The target is a C_GCAxxG_C_C family protein from Erysipelotrichales: MNREKQVMMLHKKGYNCAQAFLSCYQDVLDIDEKKLFKMVEGLGRGIAGLEEICCIPVLMAMLTSYLETSDGSLDHPQSKLKSYACGKCLAMDFKEQIGAIHCHRILEINQERKRDCSEVLRQGVAILDECLK

The starting antibody Fv, numbered sequentially along each chain: VH: QVQLVQSGAEVKKPGASVKVSCKASGYTSRFALVHWVRQAPGQGLEWVGWIFIASGFTFYAQKFRGRVTMTRDTSISTAYMELSRLRSDDTAVYYCARFELVASPEYSLYWGRGTLVTVSS VL: QAVLTQPPSVSGAPGQRVTISCTGSSSNMGPENEVHWYQQLPGTAPKLLIYGNNKRPSGVPDRFSGSKSGTSASLAITGLQAEDEADYYCQSYEISDIRMVFGGGTQLTVL

This is the structural model for those sequences.
């Protein structure tokens, strides 16, 4: 099953957006699936229901920094600019395609465009997978 | 470890367009920003914009918005900058500068040798 | 119109020490920002001389050094040699949009 179909299936199964999105990348993460699921639960609905920043661009930045751009140097941090650059490009691409980056605005646009957050998740996966390909 | 080869010098008339290419060789990744920077004769360095290679997403300096288009063709590892409605003050050497975003022990910014664009009647 | 401020010129005799200053703002030279230095010989692309405030790439002699304090940075060249005659640029990134910002350049003359 490709990640675009998987993320929509998990969301309909009852995963929140953060859990659904992150679980689709389990195969490239060396972290226990249950621990990931628990760790991001509070990010749902724009940080714990506040409808502020959408978790999808946050998780895209976290995943790409983990997988590619951060050097993990605990003693001499020096890769922040690379991680910021990558995360910003993905977040700006997400904002352009989805129409907003804050959950409350995304929900309004969803209603205007007859879109739901399962489709927003699918588009987020498409953006990240194009970058990782 | 990355080398950038830019297209050759161009002479253009006012009102025309120019498209400069920047081909990368060596170890490169999709996780890269290609900056374009120009330098007019006797002047300093001026940032034009960047393109993110993985997605093609672009960000341009306000001065150039509406006249500049940056693209890339990942199949041939080449980025492009096109500048339209050229004026004599667009005469400059145009550099590409590739910033590799994959983690590295060294700073991963590589410069092309520049492309002279001359705009004159 | 340079975003970062450098002196337009400096000079020194062979064997002497010169410094080149670079001043920015909190958005491009604050605690989260790093400064980089380039040497540019006539007719060539800029060459990276110092990165990450004070680090030298392979092949750059240790008589080139960099430092940064607050929103100001300095390039120091000791044991000045004739081949050091070039233009020197500082560069950083704006935090908000990752655009490159440059100093106006400093012309070093070796007398």
């Amino acid at each position: 099953m490709n990640r675009e179909k998987q993320v929509m299936m998990l969301h309909k199964k009852g995963y929140n957006c953060a859990q659904a999105f992150l679980s689709c990348y389990q195969d490239v993460l060396d972290i226990d699936e249950k621990k990931l699921f628990k760790m991001v639960e509070g990010l749902g609905r724009g940080i714990a229901g506040l409808e502020e920043i959408c978790c999808i661009p946050v998780l895209m930045a976290m995943l790409t920094s983990y997988l590619e751009t951060s050097d993990g140097s605990l003693d001499h941090p020096q890769s922040k600019l690379k991680s910021y650059a990558c995360g910003k490009c993905l977040a700006m691409d997400f904002k352009e395609q989805i129409g907003a980056i804050h959950c409350h605005r995304i929900l309004e646009i969803n209603q205007e465009r007859k879109r739901d957050c399962s489709e927003v998740l699918r588009q987020g996966v498409a953006i990240l997978d194009e970058c990782l390909k | 470890q990355v080398q950038l080869v830019q297209s050759g010098a161009e002479v253009k008339k006012p009102g025309a367009s120019v498209k400069v290419s920047c081909k990368a060789s060596g170890y490169t990744s999709r996780f890269a920003l290609v900056h374009w920077v120009r330098q007019a004769p006797g002047q300093g360095l001026e940032w034009v914009g960047w393109i993110f290679i993985a997605s093609g997403f672009t960000f341009y300096a306000q001065k150039f918005r509406g006249r500049v288009t940056m693209t890339r063709d990942t199949s041939i590892s080449t980025a492009y900058m096109e500048l339209s409605r050229l004026r004599s003050d667009d005469t400059a050497v145009y550099y590409c500068a590739r910033f590799e975003l994959v983690a590295s022990p060294e700073y991963s910014l590589y410069w092309g040798r520049g492309t002279l664009v001359t705009v004159s009647s | 119109q340079a975003v970062l401020t450098q002196p337009p010129s400096v000079s020194g005799a062979p064997g002497q020490r010169v410094t080149i200053s670079c001043t920015g703002s909190s958005s491009n030279m604050g605690p989260e920002n790093e400064v980089h230095w380039y040497q540019q010989l006539p007719g060539t692309a800029p060459k990276l001389l110092i990165y990450g405030n004070n680090k030298r790439p392979s092949g750059v002699p240790d008589r080139f050094s960099g430092s940064k304090s607050g929103t100001s940075a300095s390039l120091a060249i000791t044991g000045l040699q004739a081949e050091d005659e070039a233009d020197y640029y500082c560069q950083s990134y704006e935090i908000s949009d990752i655009r490159m910002v440059f100093g106006g350049g400093t012309q070093l003359t070796v007398l």

All structures and binding outcomes here are computer predictions, not measurements.

Q: Does A to Q at VH position 103 compromise recognition of the target?

A: Yes, predicted recognition is compromised, and the starting design remains the current lead. In CDR-H3, A103 makes a backbone-to-backbone hydrogen bond with target E68 and rests against T69 and D71. Glutamine keeps the bond and the D71 contact but loses T69, while VH L101 loses target K82. The longer side chain probably fits this spot less neatly.

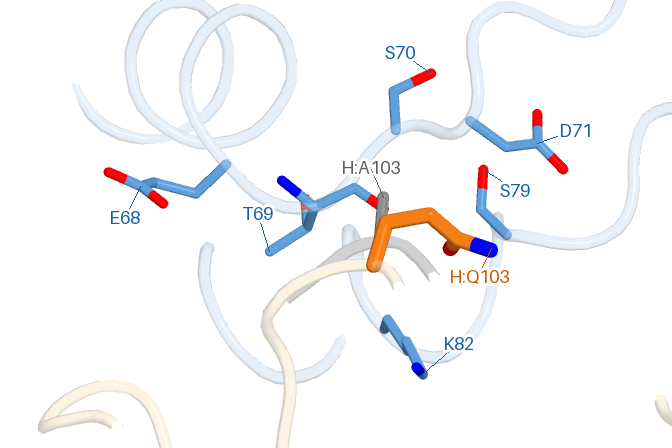
A (gray) to Q (orange) at VH position 103, with target residues including E68, T69 and D71 in blue. These views use one predicted model apiece and draw its polar contacts as dashes; some don't hold up in repeat predictions, and the text doesn't count them.

Q: Does the design with R to L at VH position 30 and A to Y at VH position 103 outperform the current lead at binding?

A: No, it is predicted to underperform. In CDR-H1, R30 forms a salt bridge with target E130, hydrogen-bonds to its backbone and touches K133. Uncharged leucine holds no steady contact. VH Y103, like glutamine, keeps target E68 and D71 but loses T69. Either mutation could be responsible.

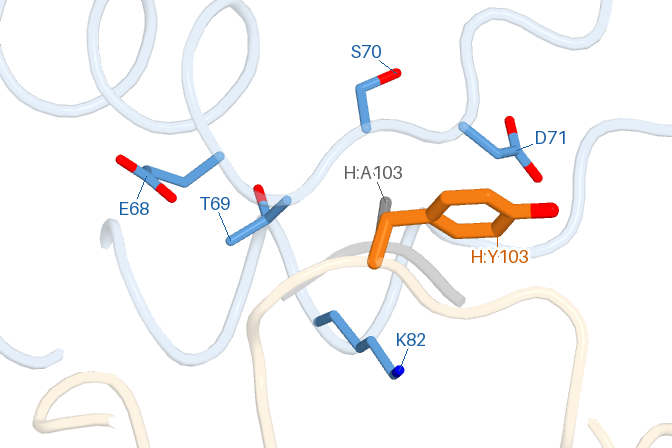
A to Y at VH position 103, with target E68, T69 and D71.

Q: My colleague thinks F to W at VH position 52 makes the antibody bind more poorly. Is that true?

A: No, predicted binding is comparable, so the current lead stands. F52, in CDR-H2, lies against target C89 and C131. The larger tryptophan ring keeps both and reaches C86, and VH S55 gains a hydrogen bond to target D93. These additions bring no clear benefit.

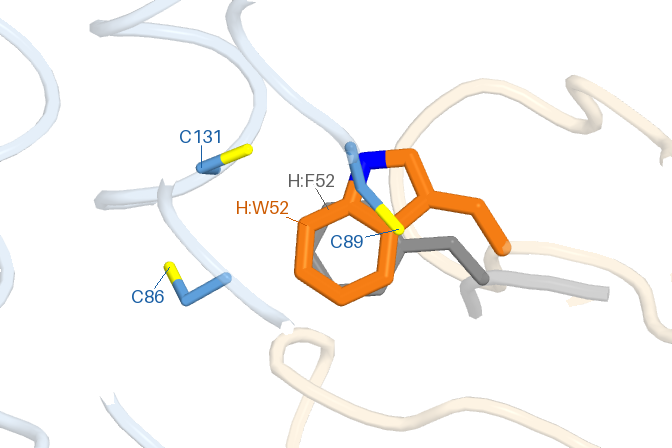
F to W at VH position 52, with target C86, C89 and C131.

Q: Is F to H at VH position 52 a gain-of-affinity mutation?

A: No, it reduces predicted affinity. Histidine keeps target C89 but loses C131, and new contacts from VH L33 to target A85 and VL E32 to target K80 do not compensate. A smaller, more polar ring seems less suited to these fairly nonpolar cysteines.

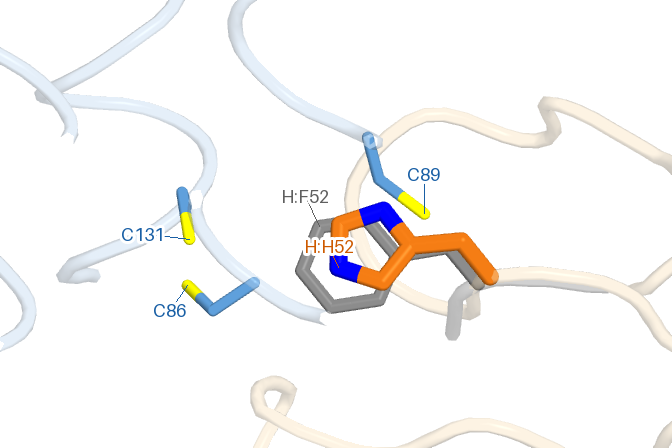
F to H at VH position 52, with target C86, C89 and C131.

Q: What does S to T at VH position 104 mean for target engagement?

A: Engagement is expected to stay about the same, and serine is retained. This CDR-H3 residue only grazes target K82, whereas threonine hydrogen-bonds to it. That lysine already bonds with VH E100, V102 and S108, so another partner may add little.

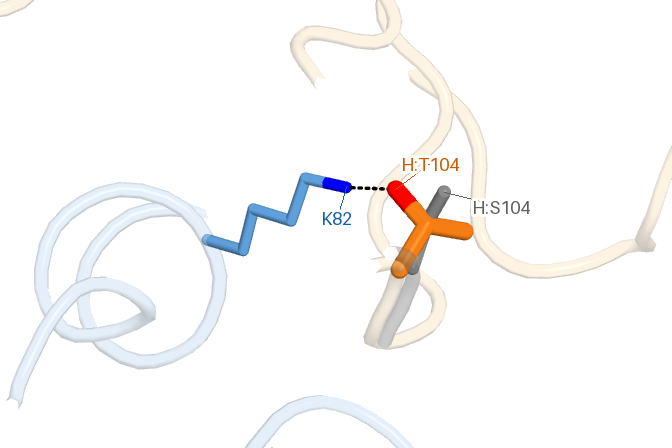
S to T at VH position 104, with target K82.

Q: Does F to V at VH position 52 compromise recognition of the target?

A: Yes, predicted recognition is severely compromised. Valine touches target C89 but not C131. Elsewhere, VH L101 loses target K82, and VL K55 loses its hydrogen bond to target Q78. Being hydrophobic is apparently not enough here without the reach and flat face of a ring.

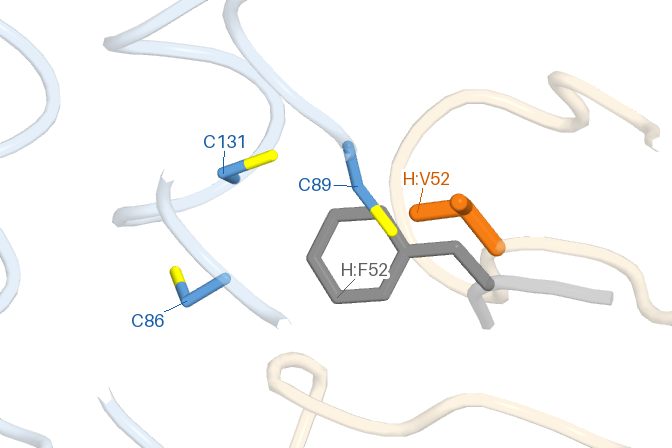
F to V at VH position 52, with target C86, C89 and C131.

Q: Does the design with F to V at VH position 57 outperform the current lead at binding?

A: Yes, it is predicted to outperform, and it becomes the current lead. At this CDR-H2 position, valine meets target M92 and D93 just as phenylalanine does, and VL E32 gains a contact with target K80. A compact side chain may sit more easily against this helix, though the contacts alone do not explain the gain.

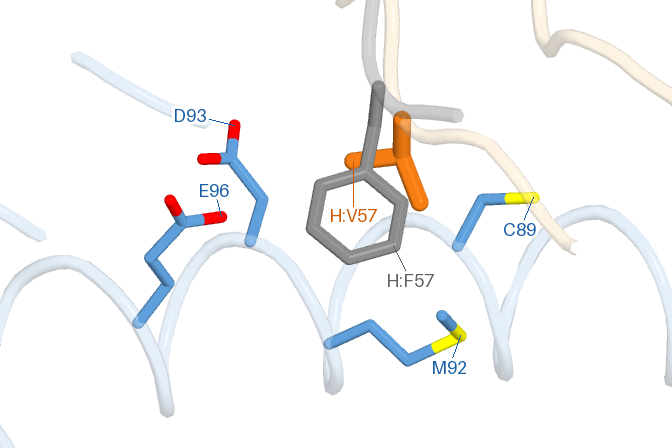
F to V at VH position 57, with target M92 and D93.

Q: My colleague expects poorer binding from E to Q at VL position 32. Do you agree?

A: No, modelled binding is comparable, and the mutation is not kept. E32, in CDR-L1, rests against target K80, which glutamine only brushes. Since removing the negative charge beside this lysine changes little, their attraction probably contributes little.

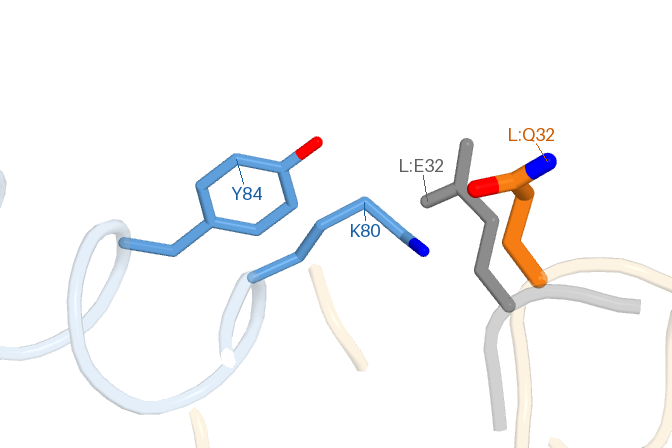
E to Q at VL position 32, with target K80 and Y84.

Q: With VH V57 in place, is F to V at VH position 52 a gain-of-affinity mutation?

A: No, it sharply reduces predicted affinity. VH F52 contacts target C89 in the current lead, but the valine design cannot be placed reliably on the target, so its contacts are unknown. The same mutation fares badly in both backgrounds, which supports the need for a ring.

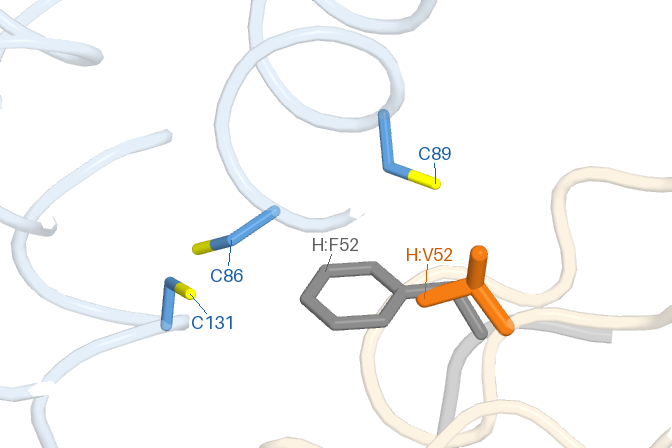
F to V at VH position 52, with target C86, C89 and C131.

Q: What is the consequence of E to L at VL position 32 for target engagement?

A: Little change is predicted, and the current lead stays. Leucine leans on target K80 as glutamate does, possibly along the lysine's hydrocarbon stem. Again, the charge appears dispensable.

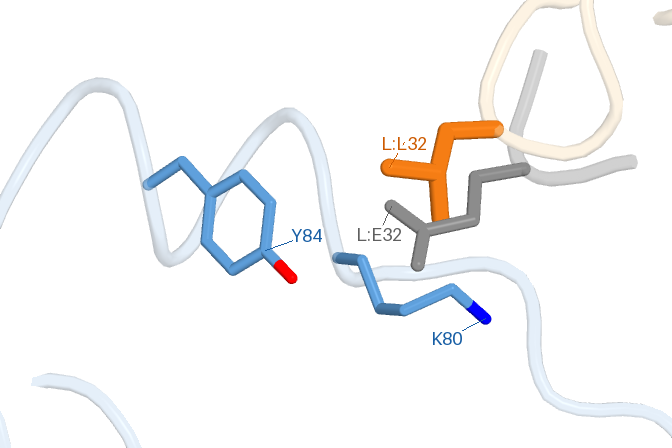
E to L at VL position 32, with target K80 and Y84.

Q: Do A to I at VH position 54 and F to Y at VH position 99 together compromise recognition?

A: Yes, computed recognition suffers, and neither is kept. In CDR-H2, I54 adds target E130 to alanine's contact with C131. In CDR-H3, Y99 meets target L81 and K82 as phenylalanine does. VH R30 gains a hydrogen bond to the backbone of target K133, while VH F31 loses target L132. Crowding by the bulkier isoleucine is possible, but neither mutation is tested alone.

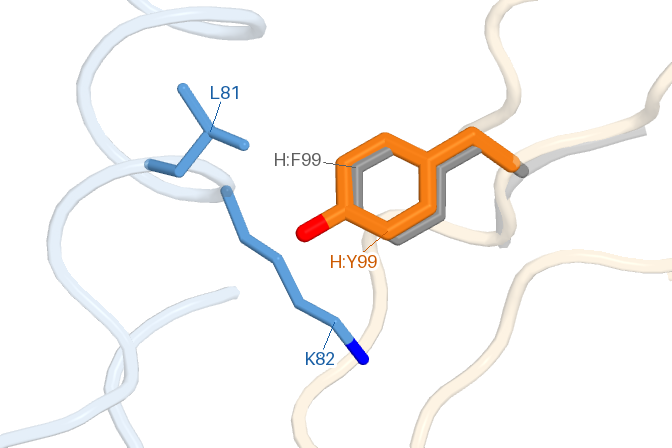
F to Y at VH position 99, with target L81 and K82.

Q: Does the design with R to Y at VH position 30 outperform the current lead at binding?

A: No, it underperforms in the prediction. Tyrosine merely skims target E130 and K133, giving up arginine's salt bridge and its hydrogen bond to the E130 backbone. This suggests that a long, positively charged side chain matters here, consistent with the earlier design carrying VH L30.

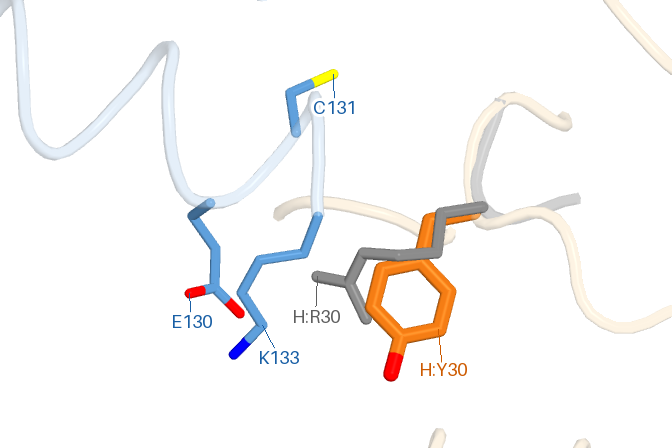
R to Y at VH position 30, with target E130 and K133.

Q: Is it true, as my colleague suspects, that S to R at VH position 55 weakens binding?

A: No, this design is predicted to bind more strongly and becomes the current lead, retaining VH V57. S55, in CDR-H2, hardly reaches target D93 and C131. Arginine lies against both, adds I127 and forms a salt bridge with D93. Its length and charge probably let it pair with the acid while covering nonpolar surface nearby.

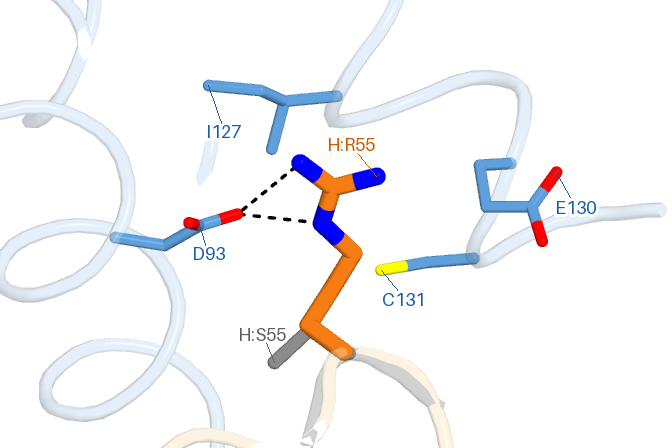
S to R at VH position 55, with target D93, I127, E130 and C131.

Q: Does combining F to Y at VH position 99 with Y to A at VL position 93 bring a gain in affinity?

A: No, predicted affinity is essentially unchanged, and the pair is set aside. VH Y99 keeps target K82 but loses L81. In CDR-L3, A93 scarcely touches that same leucine, which Y93 rests against. These contacts may be expendable, unless the two mutations offset each other.

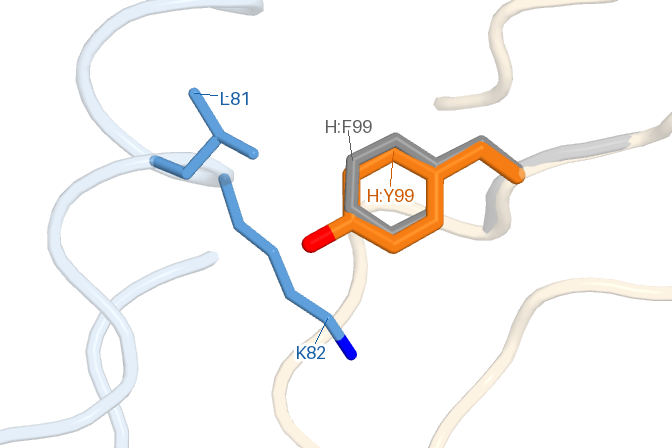
F to Y at VH position 99, with target L81 and K82.

Q: What follows for target engagement from F to L at VH position 31 with E to I at VL position 32?

A: Stronger engagement is predicted, and both mutations join the current lead. In CDR-H1, L31 keeps target E68, C86 and C131 but gives up T64 and L132. VL I32 preserves the contact with target K80. Meanwhile, VH R30 regains target K133 and VH F52 regains target C131. The smaller leucine may let its neighbours settle closer, but the credit cannot be divided between the mutations.

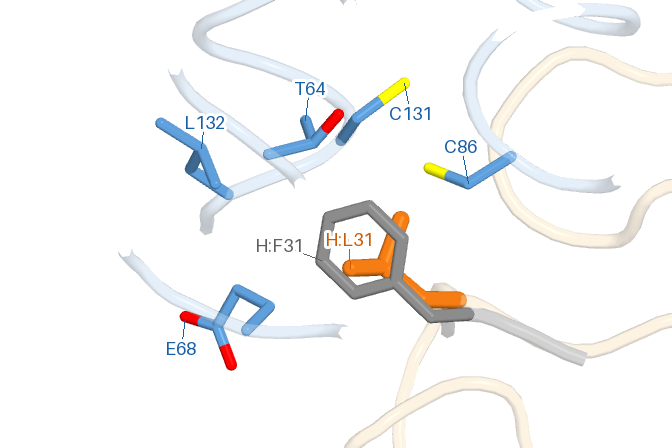
F to L at VH position 31, with target T64, E68, C86, C131 and L132.

Q: Which design ranks best overall?

A: The one carrying VH L31, R55 and V57 with VL I32, which is predicted to bind far better than the start and has a confidently modelled interface.

Its sequence: VH: QVQLVQSGAEVKKPGASVKVSCKASGYTSRLALVHWVRQAPGQGLEWVGWIFIARGVTFYAQKFRGRVTMTRDTSISTAYMELSRLRSDDTAVYYCARFELVASPEYSLYWGRGTLVTVSS VL: QAVLTQPPSVSGAPGQRVTISCTGSSSNMGPINEVHWYQQLPGTAPKLLIYGNNKRPSGVPDRFSGSKSGTSASLAITGLQAEDEADYYCQSYEISDIRMVFGGGTQLTVL

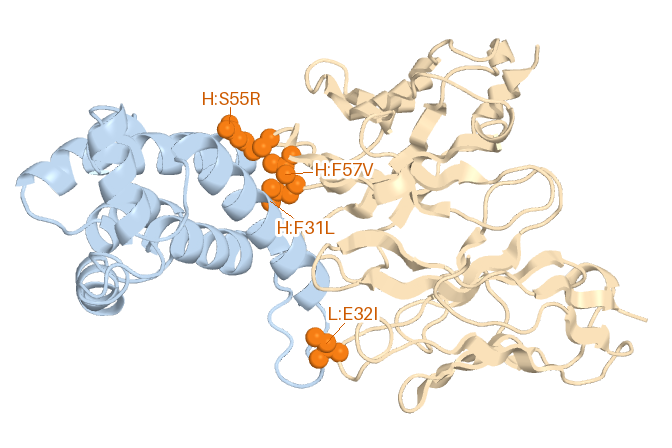
The final complex, with the target pale blue, the binder pale orange and side chains that differ from the start as orange spheres.

Q: What does this target want from a binder?

A: The predictions favor arginine at VH positions 30 and 55, facing the target's acidic residues. In the best design both form salt bridges with target E130, and VH R55 also pairs with target D93. Against target C89 and C131, they favor a large aromatic ring at VH position 52, either F or W.

Nearby, moderate size does well: valine at VH position 57, and leucine at VH position 31, tested only alongside VL I32. CDR-H3 holds target K82 and E68 largely through backbone hydrogen bonds, with alanine preferred at VH position 103. VL position 32 appears to need no charge.

The predictions argue against valine or histidine at VH position 52, losing VH R30, enlarging VH A103, and combining VH I54 with VH Y99. Matching size and charge to each site appears to matter more than simply adding contacts.